User: The target is phosphoribosylpyrophosphate synthetase from a Bacteroidota bacterium.

Target sequence: MITQRSSVGFDTLYDAIEQAKREGYSIEFVINERGFLDPDSGKTYLPESITAMEVIRIDAPYSEPDAQSILYLLQTVDGRRGWVSDAYGPYSNETLAGHLSRIVENFNSES

Starting binder sequence: DKIIILIISKGPLSKDDIRKIIKILRESGGRKVDILLFAKDADLFLVGNTLSINYENGKTEKMKFDNDYQKAIDFLEKLLQ

Predicted complex (target, then binder):
């Protein structure tokens, strides 16, 4: 399931990540060519192994109006929860875009 | 062979965002296009033959279309009204 969460109450990306950790999203996923790597376990989750995604848009600070961030909260088929951030806003990683597209496509096929 | 376009809107989902998507679809030239648009109050995903809009208020609009983008374009044009 894909949902969007309101960014109201999150002043920074750091605040949103800390709240996500409190909600059990403890894994800091690293993006590689195959998918989302949990660096602590060494396991890579393919986009098709993501069972839920929540999107949080973080507003840019006043001094950098183009420095917006997106935080993705991911749940995996084996019940793990983690997060990944779009580090560069509008200059998004092409690899991430491909993984996100596969996540969305997989969810579309489940309905 | 598939084009994947990621768009990060600066604010809420706008009519300009929707016009941009329509232009991309009209100019696709028969190529398959995935569009992932993230706005402040909504996400718009055109992936495969499914168009979905997920609003922060929990509302979801979803439609399936054929390999021709015309139905998706028609749906998006209604949002401009």
């Amino acid at each position: 399931m894909i949902t969007q969460r309101s960014s109201v109450g999150f002043d920074t990306l750091y605040d949103a990540i800390e709240q996500a950790k409190r909600e059990g999203y403890s894994i800091e996923f690293v993006i590689n060519e195959r998918g989302f790597l949990d660096p602590d376990s060494g396991k890579t989750y393919l986009p098709e192994s993501i069972t839920a995604m929540e999107v949080i848009r973080i507003d840019a600070p006043y001094s950098e109006p183009d420095a917006q961030s997106i935080l993705y909260l991911l749940q995996t088929v084996d019940g793990r929860r983690g997060w990944v951030s779009d580090a560069y806003g509008p200059y998004s990683n092409e690899t991430l875009a491909g993984h996100l597209s596969r996540i969305v496509e997989n969810f579309n096929s489940e309905s | 062979d598939k084009i994947i376009i990621l768009i990060i809107s600066k604010g809420p989902l706008s009519k300009d965002d929707i016009r941009k998507i329509i232009k991309i679809l009209r100019e696709s030239g028969g190529r398959k296009v995935d569009i992932l648009l993230f706005a402040k109050d909504a996400d718009l995903f055109l992936v495969g033959n499914t168009l979905s809009i997920n609003y922060e208020n929990g509302k979801t609009e979803k439609m399936k279309f054929d390999n021709d983008y015309q139905k998706a374009i028609d749906f998006l044009e209604k949002l401009l009204q």

Expert: All structures and effects on binding here are a model's predictions, not measurements.

User: The binder's Lys2 only grazes target Glu105. True or false: K2L is predicted to weaken binding.

Expert: False; predicted binding barely shifts. Leu2 finds no lasting partner, and the lysine apparently contributes little. The starting design remains the parent sequence.

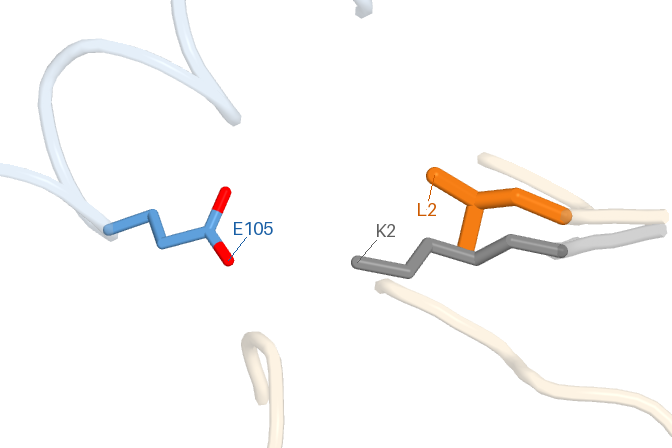
K2L near target Glu105, with the old side chain gray, the new one orange and target residues blue. These views use one predicted model apiece and draw its polar contacts as dashes; some don't hold up in repeat predictions, and the text doesn't count them.

User: Binder Phe38 rests against target Val55, Ile70, Tyr72 and Leu100, while Ala42 brushes target Gln4. Is F38W with A42E deleterious to modelled binding?

Expert: Yes, severely, and the variant has no reliable placement on the target. Tryptophan may be too bulky for that hydrophobic patch, though the new glutamate could also be responsible.

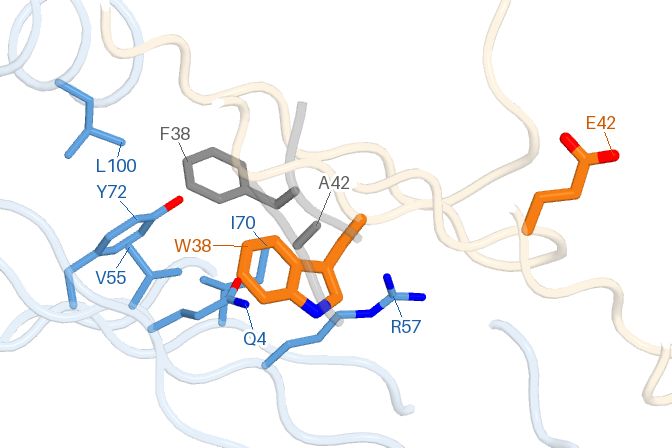
F38W and A42E with target Gln4, Val55, Ile70, Tyr72 and Leu100.

User: Binder Leu36 packs against target Leu100 and Ser101, and Lys40 forms a salt bridge with target Asp59. Is L36T plus K40E likely to harm binding?

Expert: Yes, it is predicted to be harmful. Thr36 hardly reaches the leucine's partners, and Glu40 lies against target Arg57 but brings its negative charge close to Asp59. Thinner packing and repulsion could both contribute.

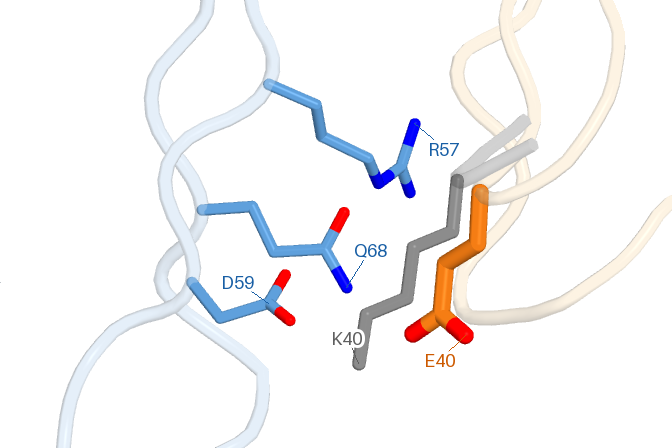
K40E with target Arg57, Asp59 and Gln68.

User: Another variant replaces the same leucine along with binder Glu56, which skims target Gln4 and Ser6. True or false: L36D with E56R weakens predicted binding.

Expert: True, by a wide margin, and no dependable binding arrangement emerges. Burying aspartate beside target Leu100 would plausibly be costly, but its effect cannot be separated from the charge reversal at 56.

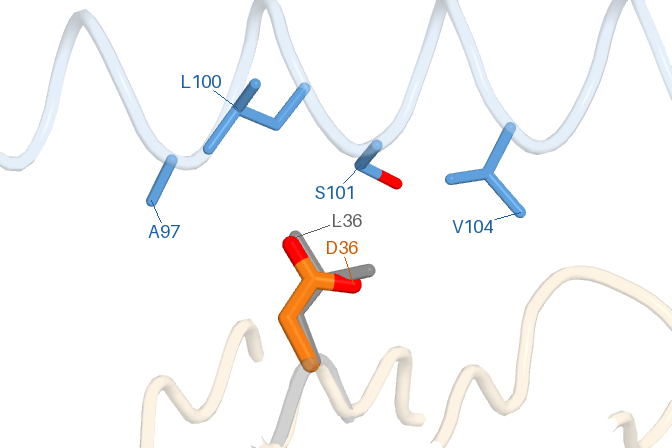
L36D overlaid on the parent's pose, with target Ala97, Leu100, Ser101 and Val104.

User: The backbone of binder Ala39 hydrogen-bonds to target Gln4. Is A39N, paired with L36T at the leucine touching target Leu100 and Ser101, expected to be deleterious?

Expert: Yes, strongly, and the model cannot place the binder with confidence. The earlier Thr36 variant suffers less, which hints that asparagine fits poorly at 39, though neither swap appears alone.

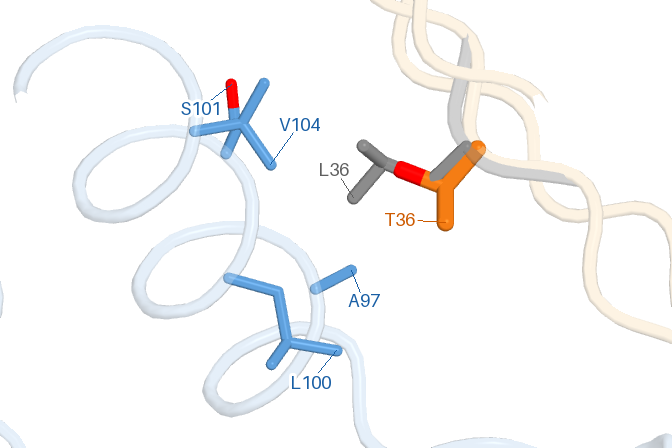
L36T overlaid on the parent's pose, with target Ala97, Leu100, Ser101 and Val104.

User: Binder Ser9 makes a backbone hydrogen bond to target Arg57, and Asp43 leans on target Gln4. Is S9P with D43S likely to harm binding?

Expert: No, it is predicted to help, and this variant becomes the parent sequence. Pro9 keeps the Arg57 bond, Ser43 hydrogen-bonds to Gln4 through both backbone and side chain, and binder Leu36 gains contact with target Ala97. The new bonds or a stiffer loop could explain the improvement.

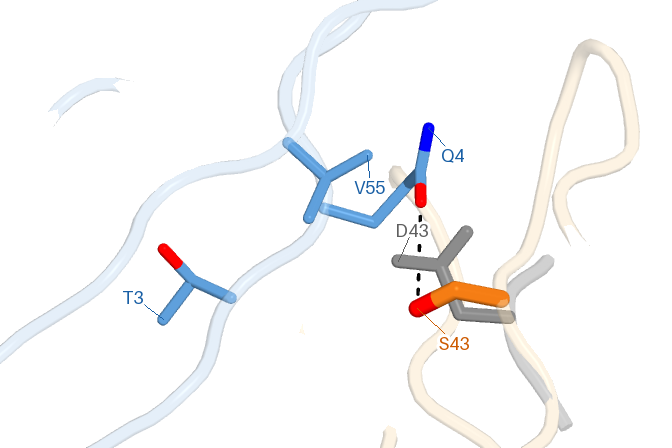
D43S with target Thr3, Gln4 and Val55.

User: Binder Asp34 hydrogen-bonds to target Ser101, and Val47 sits against target Val104 and Glu105. True or false: D34Q with V47H lowers predicted affinity.

Expert: True, it falls sharply, leaving no trustworthy pose. Both replacements are larger and may crowd the target's helix, but their individual effects are unknown.

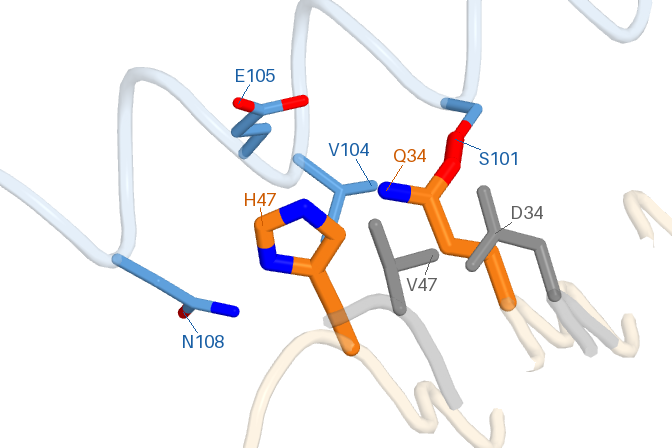
V47H and D34Q with target Ser101, Val104, Glu105 and Asn108.

User: Is V47A alone, at that valine touching target Val104 and Glu105, deleterious to computed binding?

Expert: Yes, it is. Ala47 makes a backbone hydrogen bond to target Asn108 but gives up the valine's packing. Binder Asp34 also ends up near the like-charged Glu105, and Phe38 loses target Leu100. Valine's branched side chain probably helps seat the binder on this helix.

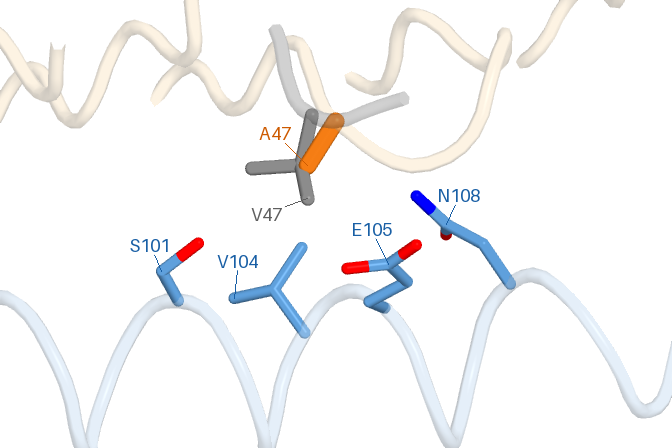
V47A with target Ser101, Val104, Glu105 and Asn108.

User: Binder Ala39 now only grazes target Gln4 and Arg57, and Asn54 brushes target Ile2 and Gln4. Is A39D with N54L likely to be harmful?

Expert: Yes, predicted binding is much weaker. Asp39 forms a salt bridge with Arg57, and Leu54 meets target Ile2 and Thr3. However, binder Lys10 loses its backbone bond to Arg57, Lys40 its bridge to target Asp59, and Phe45 its contact with Ile2. The new interactions seem to come at the expense of established ones.

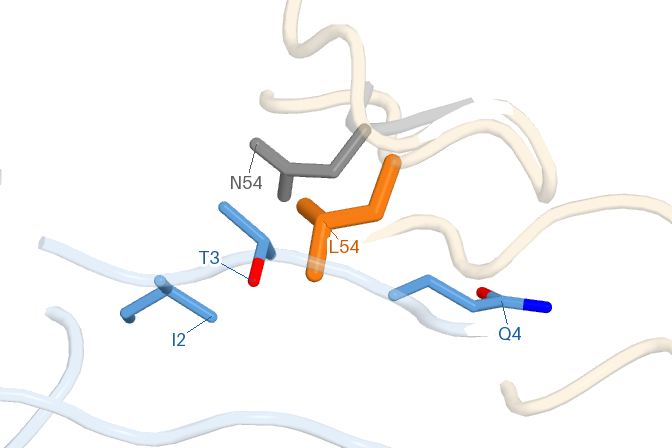
N54L with target Ile2, Thr3 and Gln4.

User: Binder Leu6 scarcely reaches target Asn93. True or false: L6Y is expected to weaken binding.

Expert: False; it is about the same in the model, so the parent sequence stays. Tyr6 hydrogen-bonds to target Tyr72 and Asp86 and rests on Ala97. These contacts do not explain the lack of benefit.

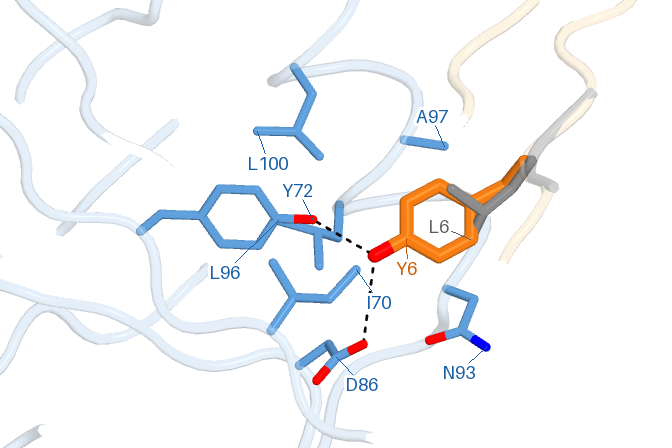
L6Y with target Tyr72, Asp86, Asn93 and Ala97.

User: Binder Thr50 lies against target Asn108. Is T50I predicted to be deleterious?

Expert: No, it is neutral and is not carried forward. Ile50 touches the same asparagine, suggesting that either branched side chain serves.

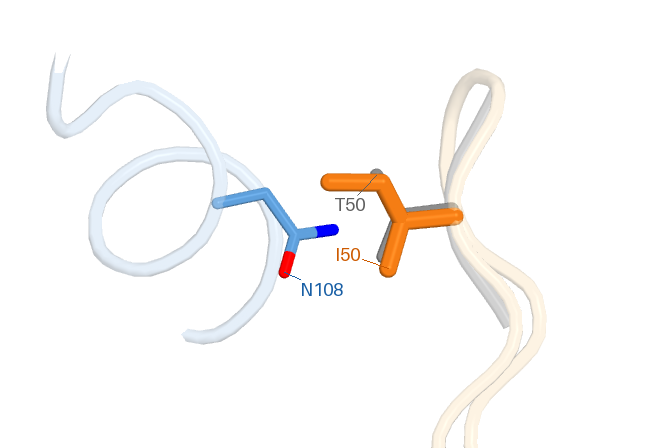
T50I beside target Asn108.

User: Binder Leu6 has only its faint contact with target Asn93, and Glu56 now rests on target Ser6. Is L6K with E56D likely to harm binding?

Expert: No, the prediction improves, making this the parent sequence. Lys6 forms a salt bridge with target Asp86 and Asp56 stays on Ser6, although binder Phe38 loses target Leu100. The new charge pair is an appealing explanation, but the shorter acid at 56 may contribute too.

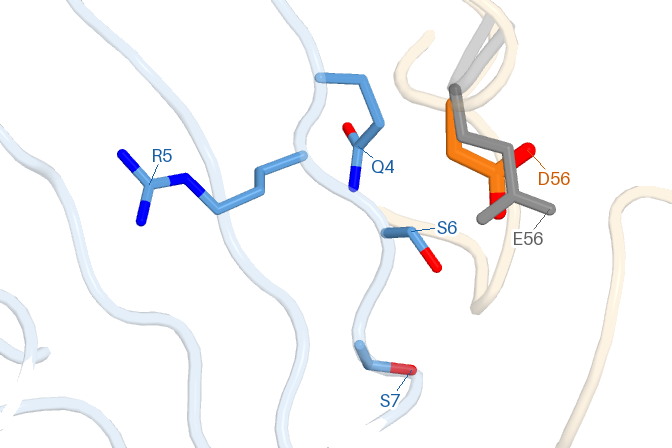
E56D with target Gln4, Arg5, Ser6 and Ser7.

User: Binder Asn54 barely meets target Ile2 and Gln4. True or false: N54F weakens modelled binding.

Expert: False, modelled binding strengthens, and the swap joins the parent sequence. Phe54 packs against Ile2, and binder Lys40 adds packing with target Asp59. The ring probably covers the hydrophobic isoleucine better than asparagine can. Leu54 also reaches Ile2, so that earlier variant's decline may owe more to A39D.

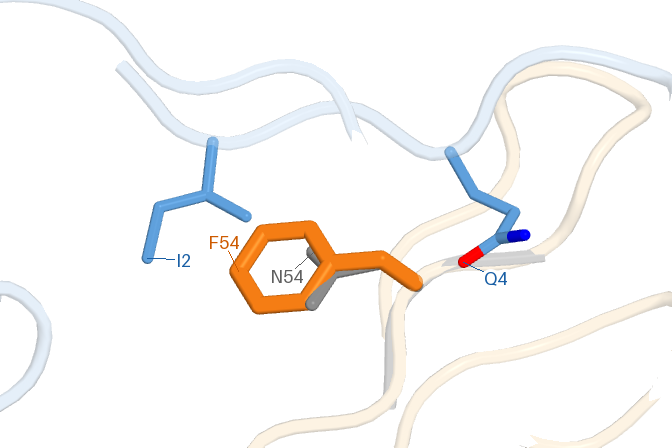
N54F with target Ile2 and Gln4.

User: Binder Lys10 has a backbone bond to target Arg57 and a salt bridge with target Asp66, while Leu36 now rests on target Ala97. Is K10R with L36K deleterious in the prediction?

Expert: Yes, markedly. Arg10 keeps the backbone bond but not the bridge. Lys36 hydrogen-bonds to the Ala97 backbone and to target Ser101, and touches Leu100. Meanwhile binder Ile4 loses Ala97, Ile8 loses target Ile70, and Lys40 loses its packing on target Asp59. A charge at 36 may unsettle the nearby hydrophobic contacts, though the swaps are not separated.

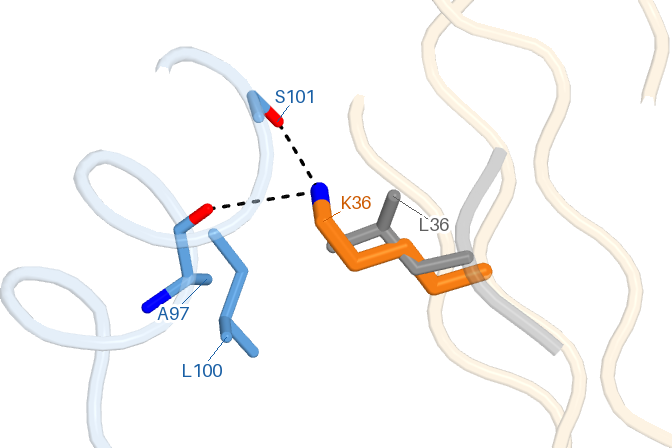
L36K with target Ala97, Leu100 and Ser101.

User: Binder Leu36 contacts target Ala97, and Ser43 hydrogen-bonds to target Gln4. Is L36Y with S43D likely to be harmful?

Expert: Yes, a large loss is predicted. Tyr36 meets target Leu100 and hydrogen-bonds to Ser101, while Asp43 keeps a side-chain bond to Gln4 but loses the backbone one. Binder Lys2 gains a bridge to target Glu105, but Asp34 nears that same acid, Lys10 loses target Asp66, and Asp56 leaves target Ser6. Such scattered changes suggest the binder shifts, perhaps to accommodate the ring.

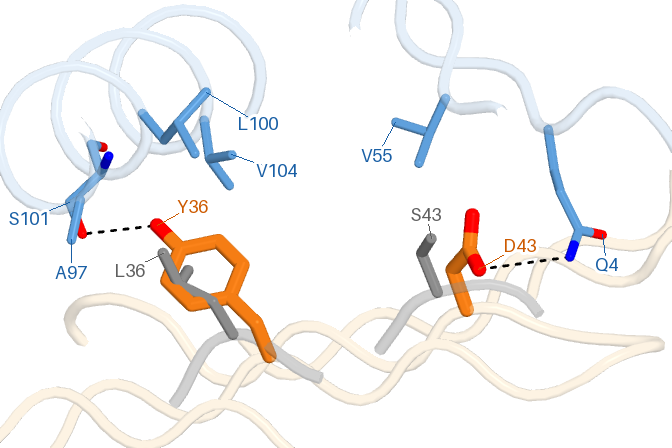
L36Y and S43D with target Gln4, Ala97, Leu100 and Ser101.

User: Binder Pro9 bonds through its backbone to target Arg57, and Ala39 skims target Gln4 and Arg57. True or false: P9Q with A39V reduces expected affinity.

Expert: False; expected affinity hardly moves, and the parent sequence is unchanged. Gln9 keeps the backbone bond and Val39 remains peripheral. Binder Lys10 loses its bonds to Arg57 and target Asp66, but may be compensated by new packing: Lys10 on target Gln68, Ile8 on Arg57, and Leu36 on target Leu100.

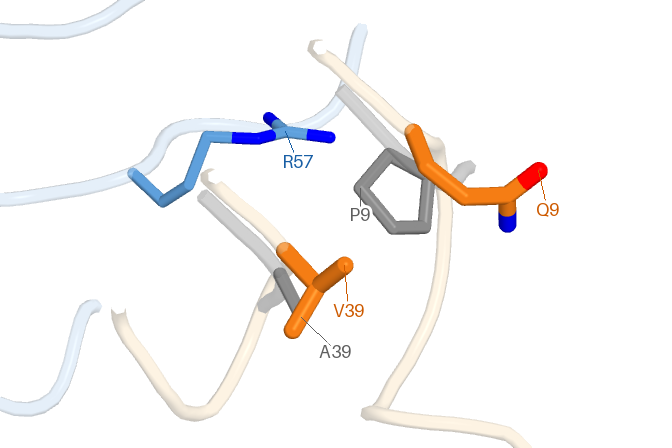
P9Q and A39V near target Arg57.

User: Binder Leu36 sits on target Ala97, and Phe54 on target Ile2. Is L36N with F54E deleterious to predicted binding?

Expert: Yes, heavily. Asn36 only grazes target Ala97, Leu100 and Ser101. Glu54 still touches Ile2, and binder Lys10 loses its bridge to target Asp66. Both swaps put polar groups against hydrophobic surfaces, which probably accounts for the decline.

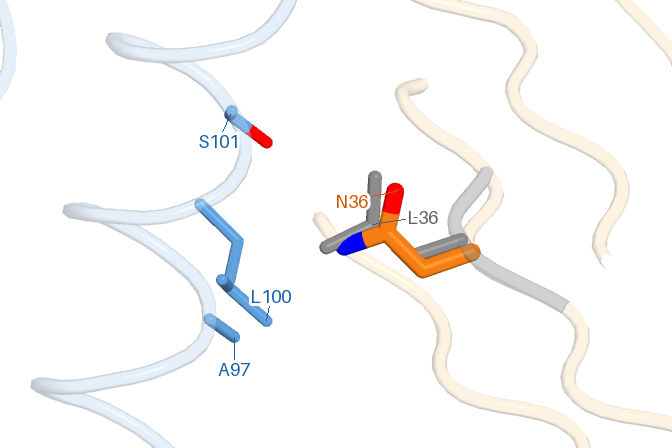
L36N with target Ala97, Leu100 and Ser101.

User: Which design comes out best, and what does this target want from a binder?

Expert: The best carries L6K, S9P, D43S, N54F and E56D. It has a confidently modelled interface and is predicted to bind far better than the start.

Final binder sequence: DKIIIKIIPKGPLSKDDIRKIIKILRESGGRKVDILLFAKDASLFLVGNTLSIFYDNGKTEKMKFDNDYQKAIDFLEKLLQ

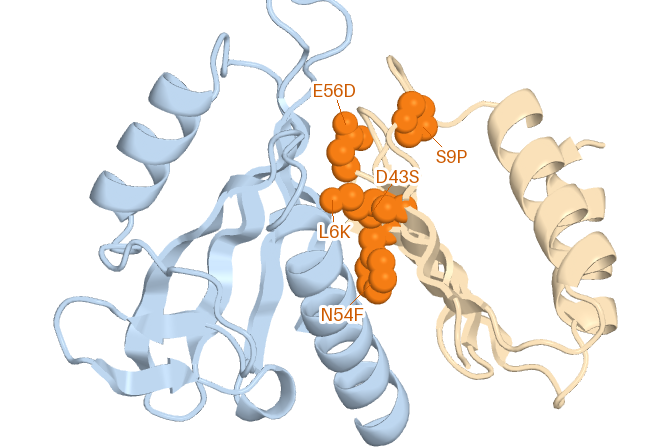
The final complex, with the target pale blue, the binder pale orange and side chains that differ from the start as orange spheres.

The predictions favor a closely fitted hydrophobic center: binder Phe38 on target Val55, Ile70 and Tyr72, Ile8 on Ile70, Ile4 and Leu36 on Ala97, and Phe45 and Val47 on Val104. Single swaps support valine over alanine at binder position 47, and phenylalanine over asparagine at 54, facing target Ile2.

Around that center, the favored design sets binder Lys6, Lys10 and Lys40 against target Asp86, Asp66 and Asp59, though the Asp66 bridge appears replaceable. Binder Ser43 and Asp34 offer short hydrogen-bonding side chains to target Gln4 and Ser101, and the binder's backbone engages target Arg57. Binder positions 2, 9 and 50 tolerate the alternatives tried.

The predictions disfavor shrinking Val47 and, on evidence from paired swaps only, replacing Leu36 with polar, charged or bulky residues, enlarging Phe38, or putting asparagine or aspartate at 39 or an acid at 40. Extra hydrogen bonds and salt bridges do not guarantee better predicted binding, especially when existing contacts are lost.